The surface this antibody Fv covers on its target, an HMA domain-containing protein, is made of two helical stretches and the loops beside them. It mixes exposed leucines and backbone groups with a few acidic side chains.

Target: MTSHRYEFRIAGHLAPSTREAFEGMTVRDAPPETVVRGTVVDDAHLHGVLALIQDLGLQVVAVQRVED

Starting design: VH: QVQLVQSGAEVKKPGSSVKVSCKASGYTFTSSFINWVRQAPGQGLEWMGRIDPKYGRTDYNGKFKGRVTITADKSTSTAYMELSSLRSEDTAVYYCARRDVYDISDYYWGQGTLVTVSS VL: DIVMTQTPLSLPVTPGEPASISCRSSKSLQYFFGSSLLYWYLQKPGQSPQLLIYQASKRASGVPDRFSGSGSGTDFTLKISRVEAEDVGVYYCAQSLQGSETFGGGTKVEIK

Computed backbone of the complex, before any changes:
Amino acid sequence: MTSHRYEFRIAGHLAPSTREAFEGMTVRDAPPETVVRGTVVDDAHLHGVLALIQDLGLQVVAVQRVED
Amino acid sequence: QVQLVQSGAEVKKPGSSVKVSCKASGYTFTSSFINWVRQAPGQGLEWMGRIDPKYGRTDYNGKFKGRVTITADKSTSTAYMELSSLRSEDTAVYYCARRDVYDISDYYWGQGTLVTVSS
Amino acid sequence: DIVMTQTPLSLPVTPGEPASISCRSSKSLQYFFGSSLLYWYLQKPGQSPQLLIYQASKRASGVPDRFSGSGSGTDFTLKISRVEAEDVGVYYCAQSLQGSETFGGGTKVEIK
Repeated sequence: MTSHRYEFRIAGHLAPSTREAFEGMTVRDAPPETVVRGTVVDDAHLHGVLALIQDLGLQVVAVQRVED
Repeated sequence: QVQLVQSGAEVKKPGSSVKVSCKASGYTFTSSFINWVRQAPGQGLEWMGRIDPKYGRTDYNGKFKGRVTITADKSTSTAYMELSSLRSEDTAVYYCARRDVYDISDYYWGQGTLVTVSS
Repeated sequence: DIVMTQTPLSLPVTPGEPASISCRSSKSLQYFFGSSLLYWYLQKPGQSPQLLIYQASKRASGVPDRFSGSGSGTDFTLKISRVEAEDVGVYYCAQSLQGSETFGGGTKVEIK
């Protein structure tokens, strides 16, 4: 997998402490969701972001590859 | 303010069961997992299991082989841990602990419940 | 299962001196780019555990800046730059992967 930009839409509002867990990514409010966006360099990175969301107990609403 | 208030100390005989309650207040009960952790006298912390009160899903430490049942009552904001077939080595302080789903810095423990198993 | 190994088990200190506690996990706790879900707790005598550090290095609210966490992957360290009398107790590291929790064996910090 080549490097691409991704958006991860997460249900709910993430507190600042939880936003910090997404190092190297931008995190913005989009009520009723939180949007995490950044460059994903390979499949392992993509799976790592998804695993983090899952292990935190958060619900993924959508995952999209995006253009700048 | 967040509070987790546990039921009082219990003295039990081997072979019986104990059910410890954990009443939550100061937050939305369904927004957090409730973990159960025990600590035998002079020993470290041992995770027993957890419940997601929103969906009723549980995960258990296999060490207990089905002796532990964790439940939650959304209407009273109370979680329960029941340990059956008690042995003397189950003598411990039992804690409930809350981890917030949306704020990973928000991790709070109840006051603990001493369960003593003796003949 | 993930095994968490803490050293030392006992750490007698003189007030004002630094303290360092090590925690090693049997599997990487890192998701990506240093994101490691590793927690440190302090259990003061007669009290319930209280959160000190989350995400390996972030101090919980109200925790003094003399406490610092570091490390990633499998190796983590908690440092107390100048131990005070109120810092005595048992320190635990913990991980929370895949719906389970695993605690280290604990490190008892006491004044000598």

All structures and binding effects here are computed, with nothing measured. Numbering is sequential along each chain, and residues without a chain label are the target's.

At the outset, heavy-chain CDR-H3 lies along G12 to T18 and reaches L56 to L58, while light-chain CDR-L1 covers the helix from H45 to D55. Each variant is compared with the parent sequence, the best design so far.

## Variant 1

In the presence of heavy-chain Y to N at position 102, with light-chain S to V at 35 and S to T at 96, predicted binding appears diminished. Heavy-chain N102 keeps its backbone hydrogen bonds but trades packing on G12 and L58 for H13 and L14. Light-chain V35 replaces a hydrogen bond to A21 with packing. No single cause stands out.

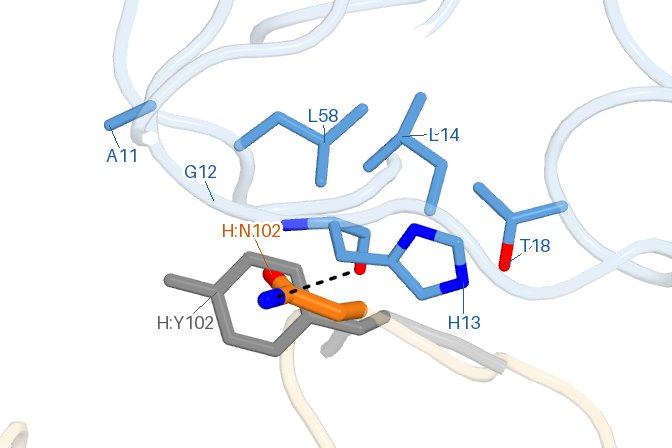
Heavy-chain Y to N at position 102 near G12, H13, L14 and L58, with the old side chain gray, the new one orange and target residues blue. Each close-up shows one of several predicted models, with close polar atoms joined by dashes; the discussion ignores those that don't recur across predictions.

## Variant 2

The variant with heavy-chain F to W at position 33, plus light-chain F to N at 33 and L to S at 97, is predicted to be strongly affinity-enhancing. Light-chain position 33 stops packing on V41 and H45 and instead hydrogen-bonds to the backbone of A21 and E23, plausibly a good use of a small amide. Heavy-chain W33 still rests on G57. All three mutations enter the parent sequence.

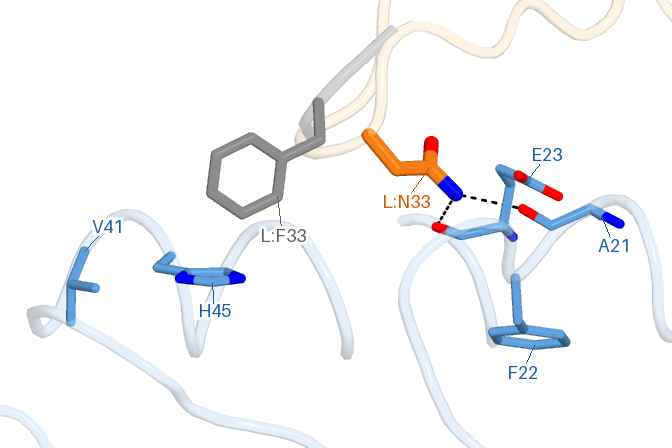
Light-chain F to N at position 33 among A21, E23, V41 and H45.

## Variant 3

For modelled binding, heavy-chain Y to N at position 102 with light-chain S to V at 35 is very harmful. The antibody shifts, heavy-chain position 102 loses its hold on A15 and T18, and heavy-chain contacts with L56 and G57 go too. Why it moves is unclear.

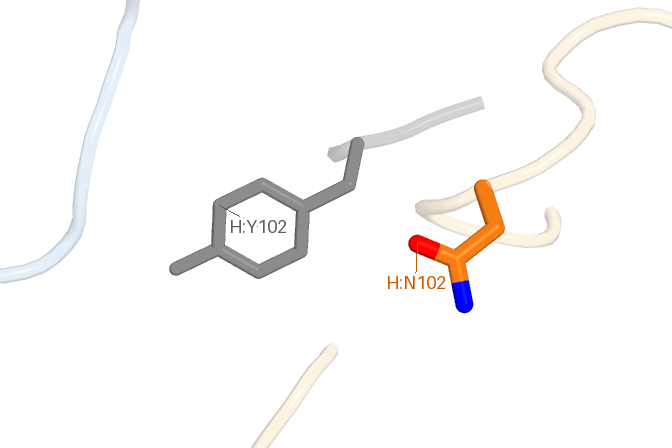
Heavy-chain Y to N at position 102, with the old binder laid onto the new pose and no target residue close enough to draw.

## Variant 4

With heavy-chain Y to W at positions 55 and 102, and light-chain Y to M at 31 and S to R at 97, predicted binding appears greatly diminished. No reliable pose emerges. Methionine cannot reproduce the hydroxyl bond from light-chain Y31 to D55, though the added bulk elsewhere may also matter.

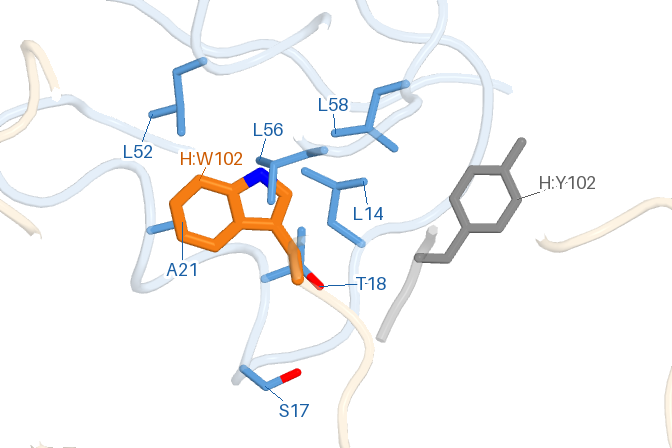
Heavy-chain Y to W at position 102, laid onto the earlier pose near L14, T18 and L58.

## Variant 5

Combining heavy-chain S to D at position 31 and S to A at 105 with light-chain S to V at 35 and E to Q at 101 is computed to enhance affinity. Light-chain V35 packs on A21 and E23, where serine only grazed A21. The other mutated residues make little or no contact, but heavy-chain W33 gains a hydrogen bond to the G57 backbone. Credit cannot be divided, and all four carry forward.

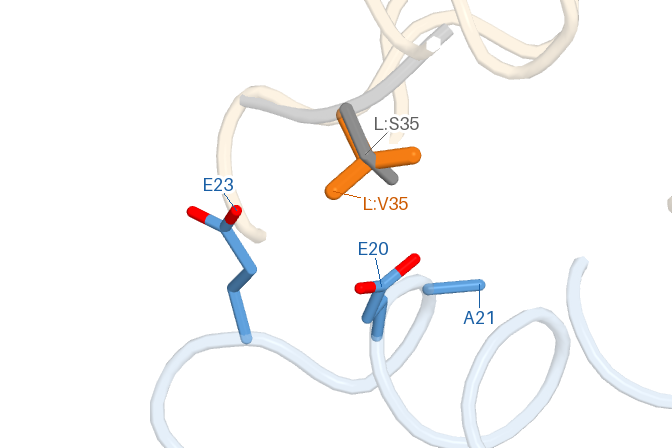
Light-chain S to V at position 35 beside E20, A21 and E23.

## Variant 6

For predicted binding, light-chain Y to F at position 31, N to I at 33, Y to N at 54 and S to D at 97 are together very harmful. Light-chain F31 still packs but lacks the hydroxyl that bonded to D55. The substitutions at 33 and 54 give up hydrogen bonds to A21, E23 and E20. A new backbone bond from light-chain D97 to D55 apparently cannot compensate.

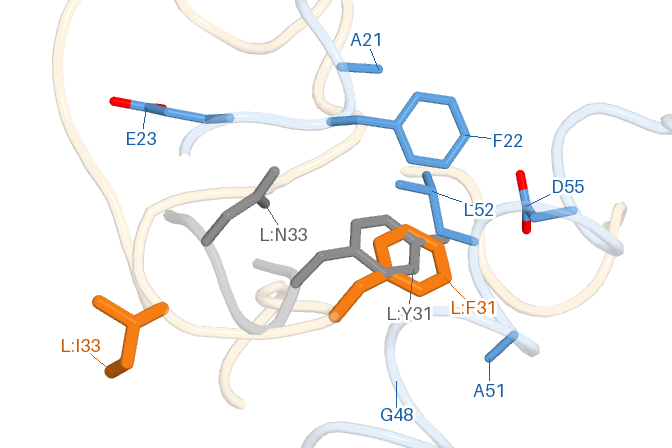
Light-chain Y to F at position 31 and N to I at 33, near A21, E23, L52 and D55.

## Variant 7

In the presence of heavy-chain A to L at position 105, with light-chain Y to W at 31, F to V at 32 and K to R at 58, modelled binding falls sharply. The complex cannot be placed with confidence. In the parent sequence, light-chain F32 spans M25, H45, G48, V49 and L52, a patch valine is probably too small to cover.

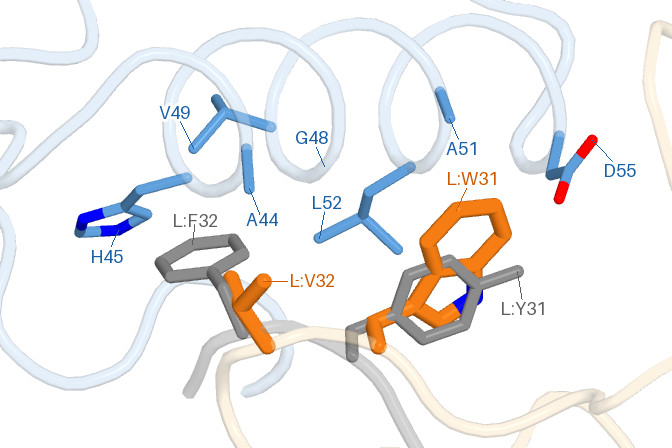
Light-chain Y to W at position 31 and F to V at 32, against H45, G48, V49, L52 and D55.

## Variant 8

Heavy-chain Y to N at position 102, with light-chain Y to P at 31 and G to F at 99, is predicted to be strongly affinity-lowering. There is no dependable pose to inspect. Proline removes the ring and hydroxyl that met L52 and D55, and may also distort CDR-L1.

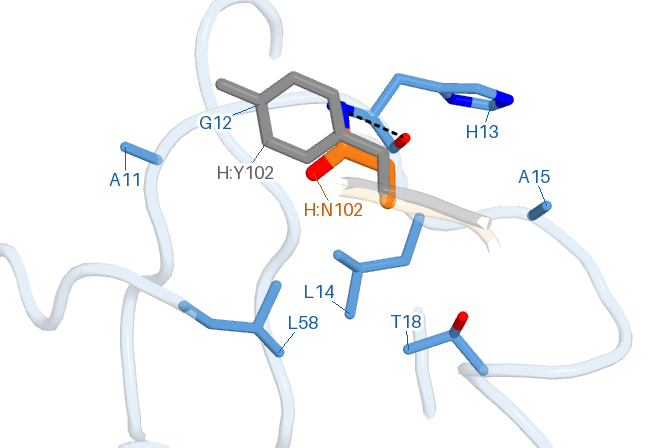
Heavy-chain Y to N at position 102 near G12, H13, L14, A15 and T18.

## Variant 9

For computed binding, heavy-chain Y to I at position 107, with light-chain N to F at 33 and S to A at 97, is harmful. The restored phenylalanine returns to V41 and H45, abandoning the backbone of A21 and E23. Since the other two positions scarcely engage the target, this supports the inference that asparagine suits light-chain position 33.

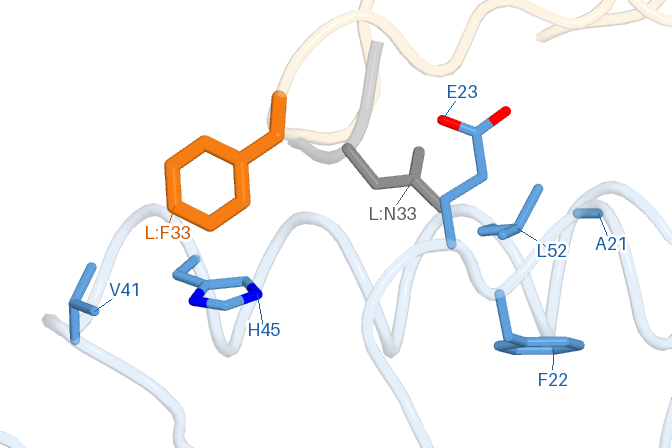
Light-chain N to F at position 33 among A21, E23, V41 and H45.

## Variant 10

With heavy-chain R to K at position 99 and light-chain L to M at 37, predicted binding appears diminished. Lysine keeps the charge but loses arginine's hydrogen bond to the L56 backbone, while methionine trades packing on L56 for A21. Heavy-chain W33 also leaves G57, so a looser grip on this corner is a likely explanation.

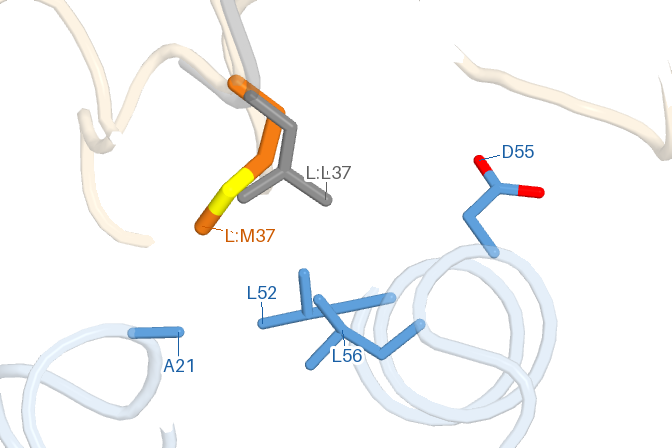
Light-chain L to M at position 37 near A21, L52 and L56.

## Variant 11

The variant with heavy-chain Y to S at positions 55 and 102, plus light-chain Q to M at 55, is computed to be roughly affinity-preserving. Heavy-chain S102 loses its packing yet keeps backbone bonds to A15 and T18, suggesting the ring is dispensable. New packing by light-chain M55 on E20 and A21 may offset some loss. The parent sequence stays.

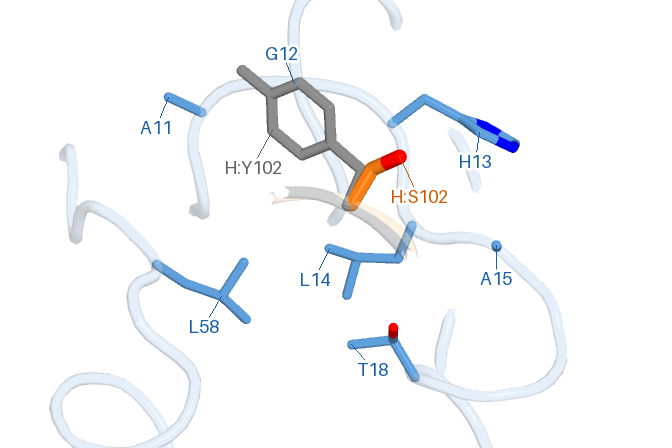
Heavy-chain Y to S at position 102 near G12, L14, A15 and T18.

## Variant 12

For modelled binding, heavy-chain D to Q at position 103 and I to F at 104, with light-chain N to H at 33 and S to D at 96, are very harmful. The pose moves. Heavy-chain Q103 loses the hydrogen bond to S17, and heavy-chain F104 no longer packs on S17 and T18. Light-chain H33 makes no lasting contact. These larger side chains may fit poorly.

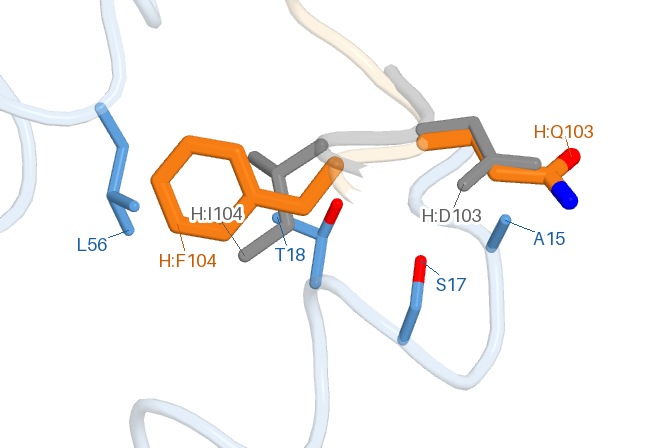
Heavy-chain D to Q at position 103 and I to F at 104, beside A15, S17, T18 and L56.

## Variant 13

In the presence of heavy-chain Y to P at position 102 and I to Y at 104, with light-chain Y to F at 31, predicted binding appears much weaker. Proline has no backbone NH to donate, which may explain the lost pairing with A15. In a displaced pose, heavy-chain Y104 lands on P16, R19 and E20, and light-chain F31 leaves D55.

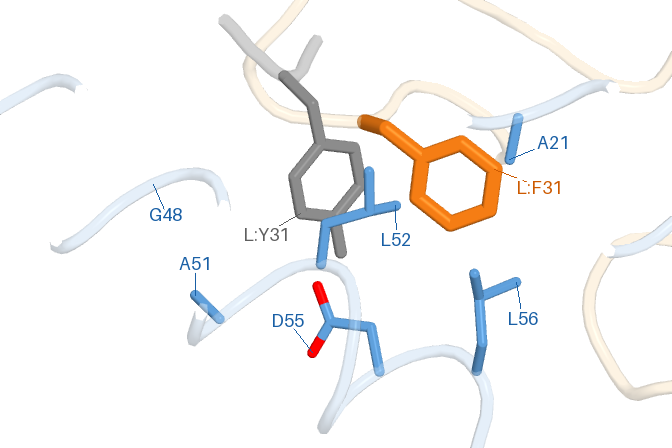
Light-chain Y to F at position 31 near A21, L52, D55 and L56.

## Variant 14

Heavy-chain R to G at position 99, with light-chain F to N at 32, V to I at 35 and Y to Q at 54, is modelled as strongly affinity-lowering. The placement is too uncertain to read. The mutations remove side chains that held L56, the patch around V49, and E20, and any of these losses could matter.

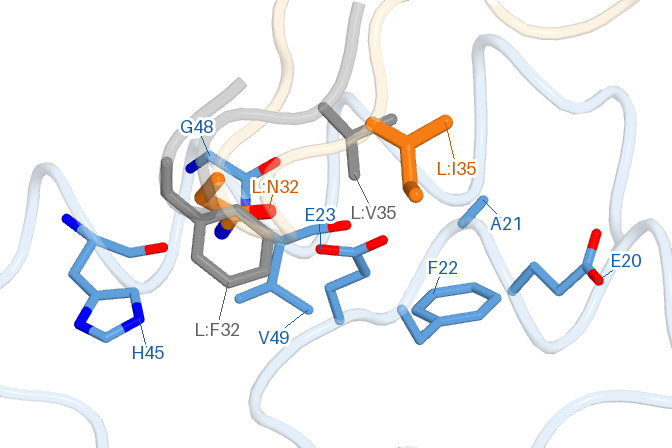
Light-chain F to N at position 32 and V to I at 35, laid onto the earlier pose near A21, E23, H45 and V49.

## Variant 15

For predicted binding, heavy-chain S to D at position 32, W to Y at 33 and I to P at 104, with light-chain N to F at 33, are very harmful. No trustworthy complex results. The last three replace residues that hydrogen-bonded to G57, S17, T18, A21 and E23, so several anchors are probably disturbed at once.

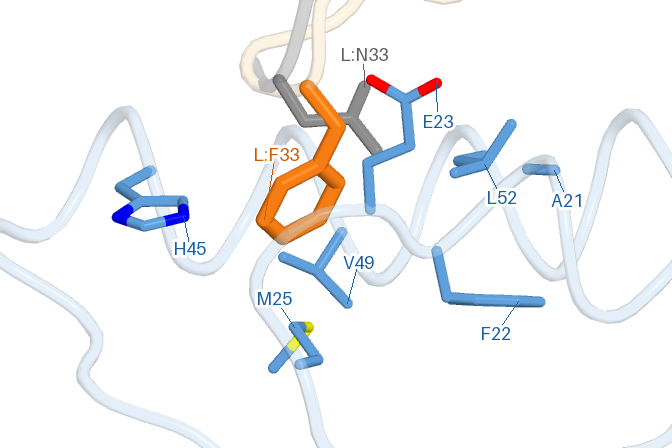
Light-chain N to F at position 33 near A21, E23, M25 and H45.

## Variant 16

With light-chain Y to F at position 31 and N to F at 33, computed binding appears greatly diminished, and the pose is unreliable. Neither phenylalanine can supply the side-chain hydrogen bonds to D55, A21 and E23. The drop exceeds that of variant 9, hinting that the tyrosine hydroxyl matters in its own right.

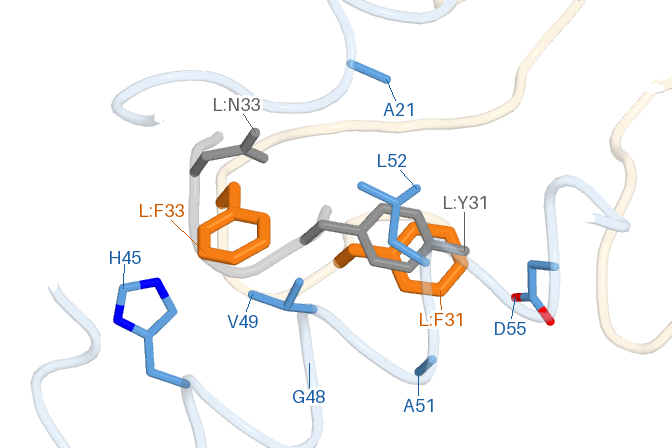
Light-chain Y to F at position 31 and N to F at 33, near A21, H45, L52 and D55.

## Variant 17

Heavy-chain Y to N at position 102 with Y to I at 107 is predicted to be affinity-enhancing, and both are kept. Heavy-chain N102 preserves packing on G12, H13 and L14 and the backbone bonds to A15 and T18, while position 107 stays out of contact. The contacts do not explain the gain. Both mutations appeared in poorer variants, so context seems to matter.

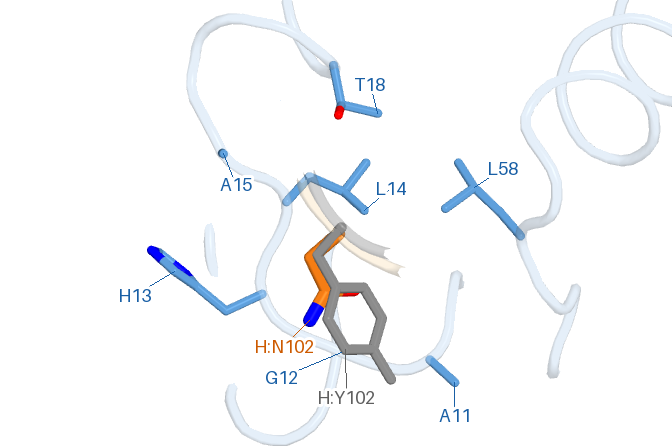
Heavy-chain Y to N at position 102 beside G12, H13, L14, A15 and T18.

## What the target asks of a binder

Variant 17 is the best overall, with a confidently modelled interface and far better predicted binding than the starting design.

Final design: VH: QVQLVQSGAEVKKPGSSVKVSCKASGYTFTDSWINWVRQAPGQGLEWMGRIDPKYGRTDYNGKFKGRVTITADKSTSTAYMELSSLRSEDTAVYYCARRDVNDIADIYWGQGTLVTVSS VL: DIVMTQTPLSLPVTPGEPASISCRSSKSLQYFNGVSLLYWYLQKPGQSPQLLIYQASKRASGVPDRFSGSGSGTDFTLKISRVEAEDVGVYYCAQSSQGSQTFGGGTKVEIK

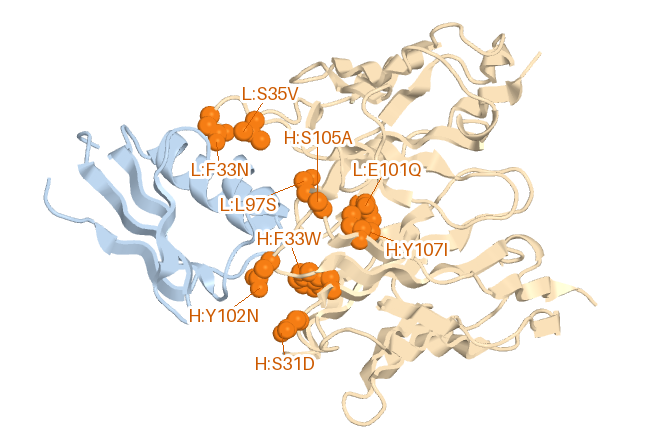
The final complex, with the target pale blue, the binder pale orange and side chains that differ from the start as orange spheres.

On the light chain, the predictions favor tyrosine at 31 to bond with D55, phenylalanine at 32 to cover the patch around V49, and asparagine at 33 to meet the backbone of A21 and E23. Around them, the favored design has valine at 35 against A21, leucine at 37 against L52 and L56, and tyrosine at 54 reaching E20.

On the heavy chain, they favor tryptophan at 33 and arginine at 99 for the backbone of G57 and L56, with aspartate at 103 and isoleucine at 104 against S17 and T18. Position 102 can be small and polar, provided its backbone still pairs with A15.

Because mutations came in groups, these preferences are inferences. The predictions argue against proline or bulkier residues at heavy-chain 104, proline at heavy-chain 102, shrinking light-chain F32, and trading the hydrogen bonds of light-chain Y31 and N33 for hydrophobic packing.